# Mutations in a nanobody directed at a Proteiniborus ethanoligenes ABC transporter

A loop tyrosine was the only aromatic residue at the site examined on this ABC transporter from Proteiniborus ethanoligenes. The site also included a hydrophobic stretch of methionine, leucine and isoleucine, along with polar and acidic residues.

Target sequence: MRQDAILFEDTLRNNITMYQDVPDEKVISILSKVGLDSYANHDSLDMLILEGGTNLSGGEKRRVTLARSCLYS

Starting nanobody: QVQLQESGGGLVQAGGSLRLSCAASGRTRYLANVGWFRQAPGKEREFVAAVGWESDSTYYADSVKGRFTISRDNAKNTVFLQMNSLKPEDTAVYYCAGSVRFSISPEEELYDYWGKGTQVTVSS

All structures and binding effects described here were predicted by computation, and none was measured. Numbering is sequential along each chain and follows no antibody scheme.

In the starting design, the first running best, binder F102 in CDR3 lay against target Y39, M47, L48, I49, N55 and L56. Binder Y30 in CDR1 met target E9, L48 and L50, and binder E54 in CDR2 met target M47. Target D43 formed a salt bridge with framework R72 but also sat near the like charge of binder D56.

## S103→N

The CDR3 mutant S103→N underperformed the running best in silico. The serine had hydrogen-bonded to target E60 and made a backbone hydrogen bond with target Y39. The mutant could not be placed reliably, perhaps because the longer amide did not fit a space suited to a hydroxyl.

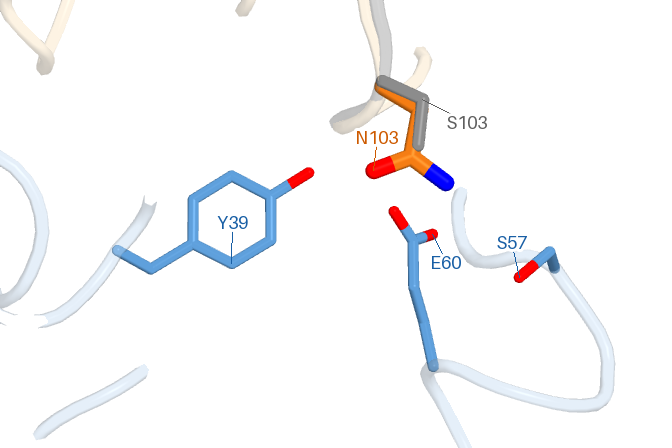
S103→N is overlaid on the earlier pose, with the old side chain in gray, the new one in orange and target Y39, S57 and E60 in blue. Here and below, any dashes link polar atoms that lie close in one sampled model; some don't hold up in repeat predictions, and the text doesn't count them.

## F102→Y

F102→Y underperformed in silico. The phenylalanine had occupied the largely hydrophobic patch around target Y39, M47 and L56, and with tyrosine the binding mode became uncertain. Burying an added hydroxyl there may have been costly.

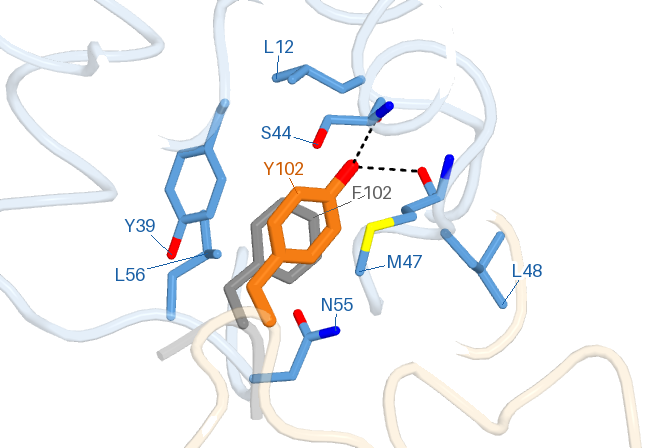
F102→Y is shown with target L12, Y39, M47, L48, N55 and L56.

## S57→N/R101→K/S103→R

The triple mutant S57→N/R101→K/S103→R underperformed computationally. Binder S57 in CDR2 and R101 in CDR3 had only grazed target S38 and N55, respectively, whereas S103 had bonded to target E60. Although arginine can pair with glutamate, no dependable complex emerged, and no single mutation could be blamed.

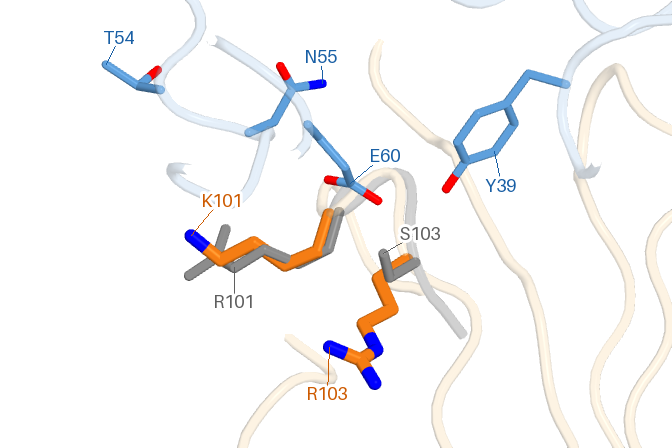
S103→R and R101→K appear beside target Y39, T54, N55 and E60.

## Y30→V/V100→Q/F102→S

In silico, Y30→V/V100→Q/F102→S underperformed the running best. It removed two aromatic rings from the target's hydrophobic stretch and altered CDR3 V100, which had made a backbone hydrogen bond with target N55. Lost nonpolar contact was a plausible cause, but the mutant's position was unresolved.

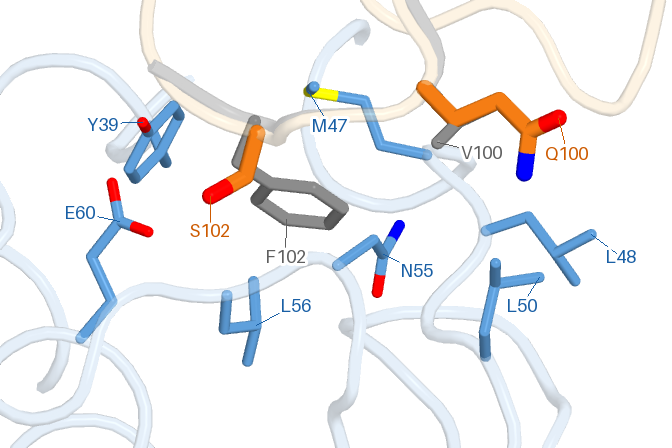
F102→S and V100→Q are overlaid on the earlier pose near target Y39, M47, L48, L50 and N55.

## R29→Y

With R29→Y in CDR1, the nanobody underperformed in silico. The arginine had merely brushed target L48, yet the mutant had no well-defined placement. The contacts did not explain this result.

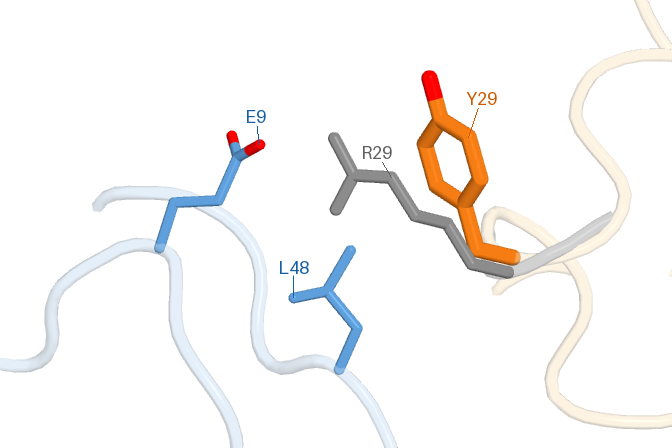
R29→Y is overlaid on the earlier pose beside target E9 and L48.

## R101→L

R101→L underperformed in the predictions. The arginine had made marginal contact with target N55, and the leucine mutant could not be positioned with confidence. A purely nonpolar side chain may have been a poor neighbor for that amide.

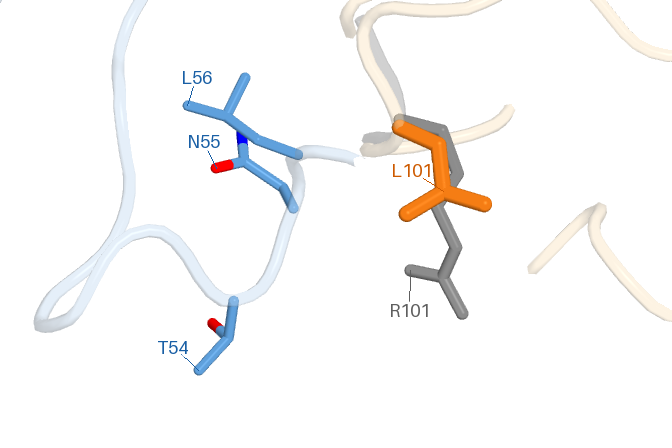
R101→L is shown with target T54, N55 and L56.

## S55→G

The CDR2 mutation S55→G underperformed in silico. The serine had scarcely reached target S44, so lost contact offered little explanation for the poorly defined complex. Glycine may instead have loosened the loop.

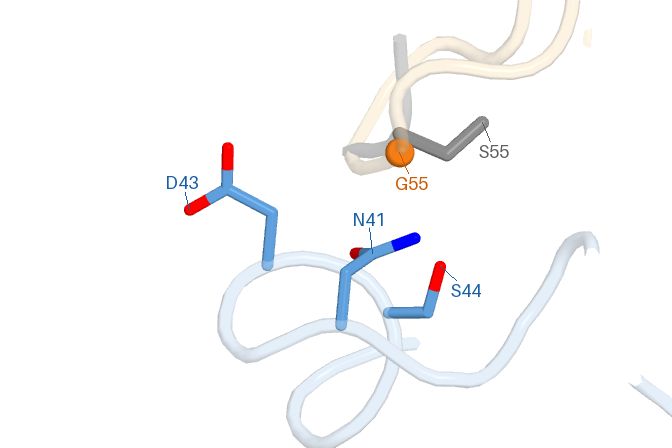
S55→G is shown with target N41, D43 and S44.

## S55→Y/R101→Q/F102→E

Together, S55→Y/R101→Q/F102→E underperformed in silico. Binder S55 and R101 had been peripheral, while F102 had been central, and no trustworthy arrangement was found for the mutant. A carboxylate would probably suit the hydrophobic patch poorly, although its effect was not isolated.

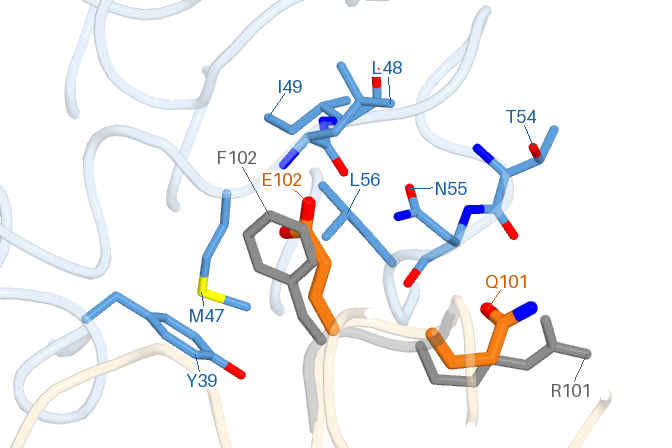
F102→E and R101→Q are overlaid on the earlier pose near target Y39, M47, I49, T54 and N55.

## Y30→R/E54→L/R101→Q

Y30→R/E54→L/R101→Q outperformed the starting design in silico by a wide margin and became the running best. Where E54 had met only target M47, L54 lay against D43, D46 and M47. Binder Q101 settled onto target N55, and binder S55 gained contact with target Y39. In contrast, R30 lost the tyrosine's hydrogen bond to target E9 and only skimmed L48 and L50.

Removing a negative charge near two target aspartates, while offering methionine a nonpolar partner, was a plausible benefit. The gain nevertheless belonged to the three mutations jointly, and all were carried forward.

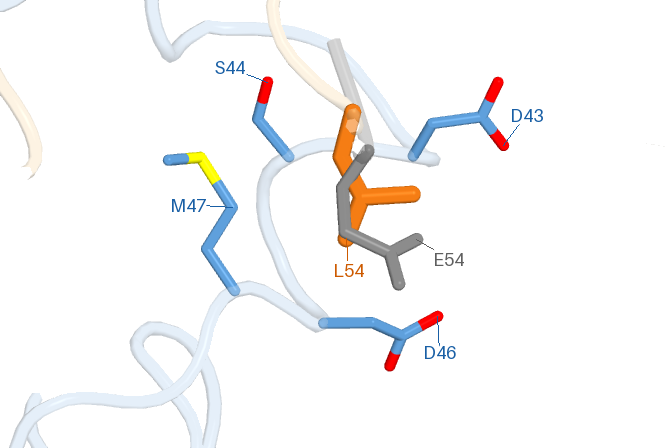
E54→L is shown with target D43, S44, D46 and M47.

## R29→G/L54→E/F102→V

Against the new running best, R29→G/L54→E/F102→V underperformed heavily in silico. Binder R29 had only grazed target T11 and L48, but the other mutations returned an acid to the vicinity of target D43 and D46 and removed the central ring. The complex became uncertain, and any of the three could have contributed.

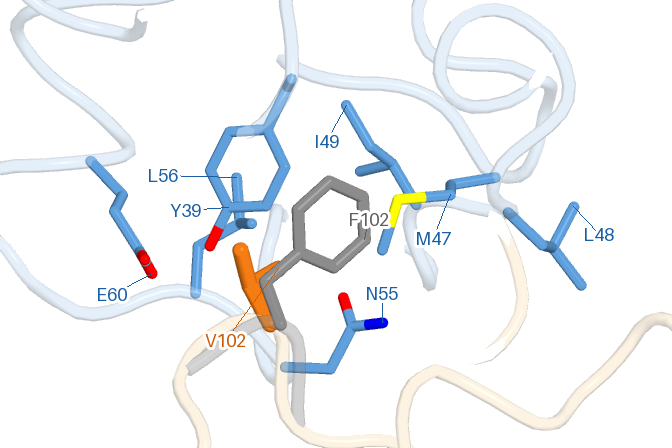
F102→V is overlaid on the earlier pose among target Y39, M47, L48, I49, N55 and L56.

## F102→A

F102→A alone underperformed by a large margin in silico. A methyl group presumably could not span the surface that the ring had covered between target Y39, I49 and L56, and no reliable binding mode remained.

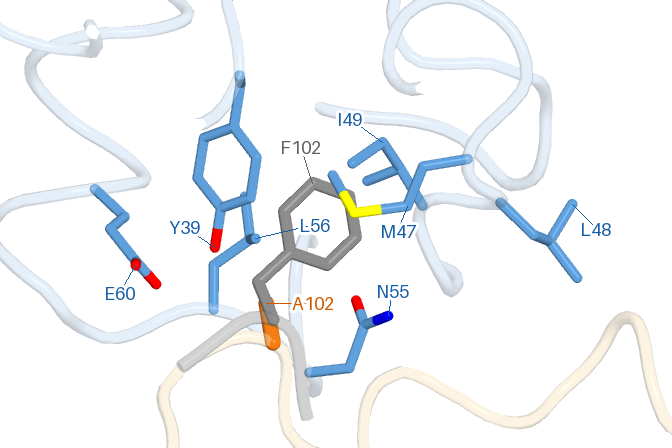
F102→A is shown with target Y39, M47, L48, I49, N55 and L56.

## F102→L

The F102→L mutant also greatly underperformed in silico. Leucine kept the position hydrophobic, yet the nanobody's placement became doubtful. The patch therefore appeared to require the size or flat shape of phenylalanine as well as its nonpolar character.

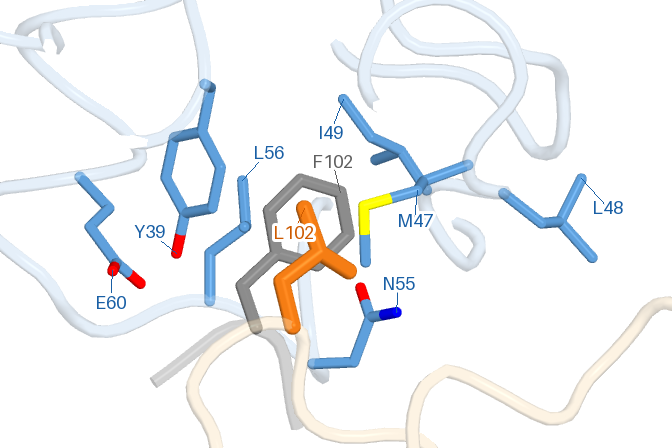
F102→L appears among target Y39, M47, L48, I49, N55 and L56.

## L54→H

L54→H underperformed the running best in silico. Histidine retained contact with target D46 and M47 but not D43, and binder S55 no longer rested on target Y39. The polar, rigid ring may have seated CDR2 less snugly than leucine did.

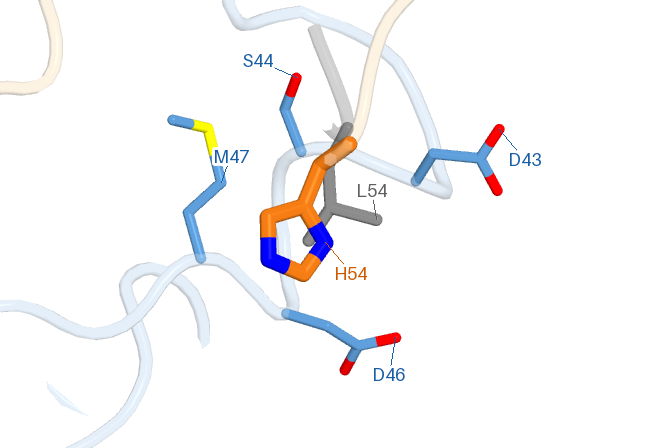
L54→H is shown with target D43, S44, D46 and M47.

## S55→G on the Y30→R/E54→L/R101→Q background

Repeated on this background, S55→G strongly underperformed in silico. Position 55 exchanged its contact with target Y39 for a glancing one with S44, and binder F102 lost its backbone hydrogen bond with Y39. New salt bridges, from binder R30 to target E9 and binder R72 to target D43, did not compensate. Engagement of Y39 seemed to matter more than these charge pairs.

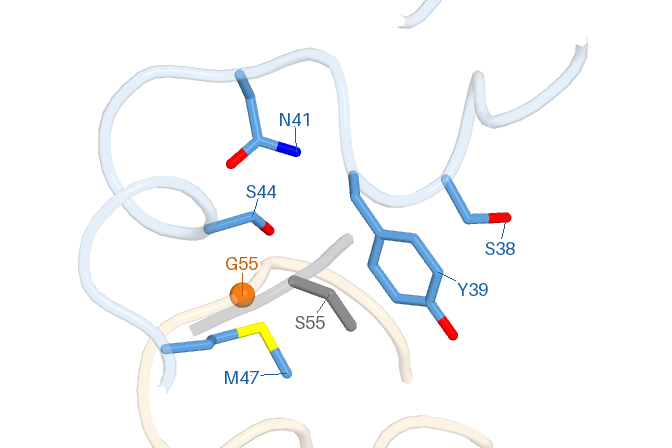
S55→G is shown with target S38, Y39, N41, S44 and M47.

## L54→G/V100→P/Q101→R

In silico, L54→G/V100→P/Q101→R underperformed by a wide margin. G54 hydrogen-bonded through its backbone to target S44 but gave up the leucine's packing. P100 kept the backbone bond with target N55 while losing contact with L50, and R101 only brushed target T54 and N55. The new hydrogen bonding apparently could not offset the combined loss of packing.

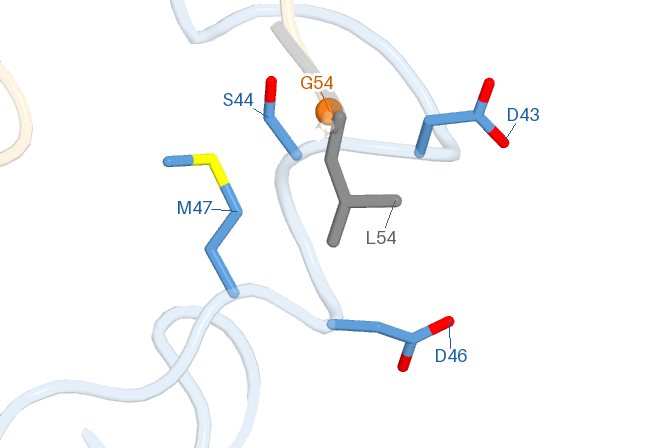
L54→G is shown with target D43, S44, D46 and M47.

## S55→R

S55→R outperformed the running best in silico and was retained. Arginine kept the contact with target Y39 and extended to M47, probably because its long chain could lie along both. Binder R30 also gained packing against target L50, as did binder V100 against N55. The predicted improvement came despite binder D56 again approaching the like charge of target D43.

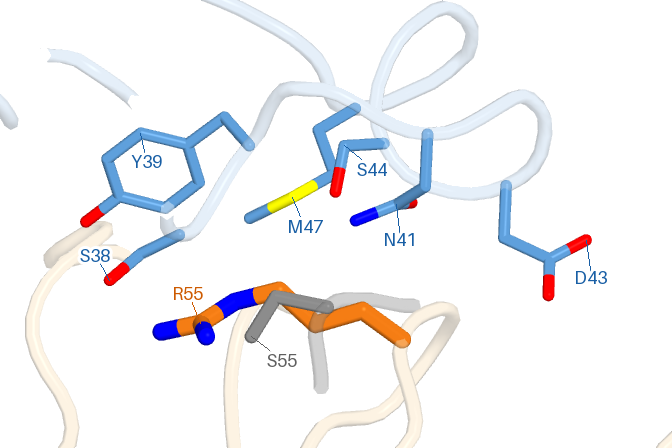
S55→R is shown with target S38, Y39, N41, D43, S44 and M47.

## Y30→R/E54→L/S55→R/R101→Q

The best design overall carried Y30→R/E54→L/S55→R/R101→Q. It far outperformed the starting nanobody in silico, and its interface was predicted with confidence.

Final sequence: QVQLQESGGGLVQAGGSLRLSCAASGRTRRLANVGWFRQAPGKEREFVAAVGWLRDSTYYADSVKGRFTISRDNAKNTVFLQMNSLKPEDTAVYYCAGSVQFSISPEEELYDYWGKGTQVTVSS

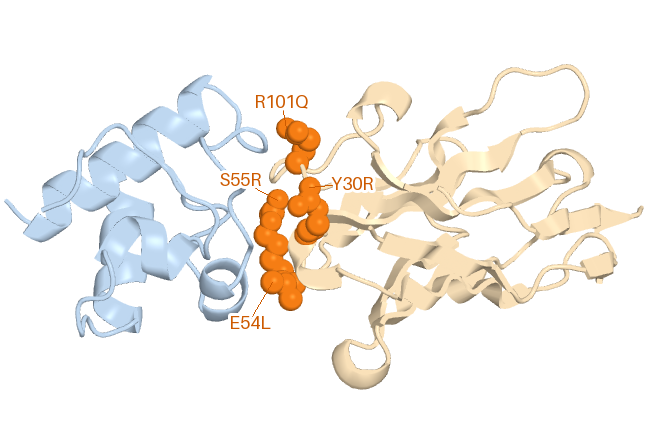
The whole final complex is shown with the target in pale blue, the binder in pale orange and the mutated side chains as orange spheres.

## What the predictions favored

The predictions favored phenylalanine at binder position 102, set among target Y39, M47, L48, I49, N55 and L56. Tyrosine, leucine and alanine each underperformed there as single mutations. Around this anchor, the preferred CDR3 had valine at 100 against target L50 and N55, a polar glutamine at 101 against N55, and a small serine at 103 bonded to E60.

In CDR2, the predictions favored a nonpolar leucine at 54 beside target D46 and M47, and a long arginine at 55 across Y39 and M47. Binder R30 and Q101 entered together with L54, so their separate value remained unknown.

The changes to avoid were replacing F102, lengthening S103, and placing glycine at 55, histidine at 54, leucine at 101 or tyrosine at 29. An acid at 54 was probably unfavorable too, although it was compared only in combinations. In these models, added salt bridges and backbone hydrogen bonds did not make up for lost packing around target Y39 and M47.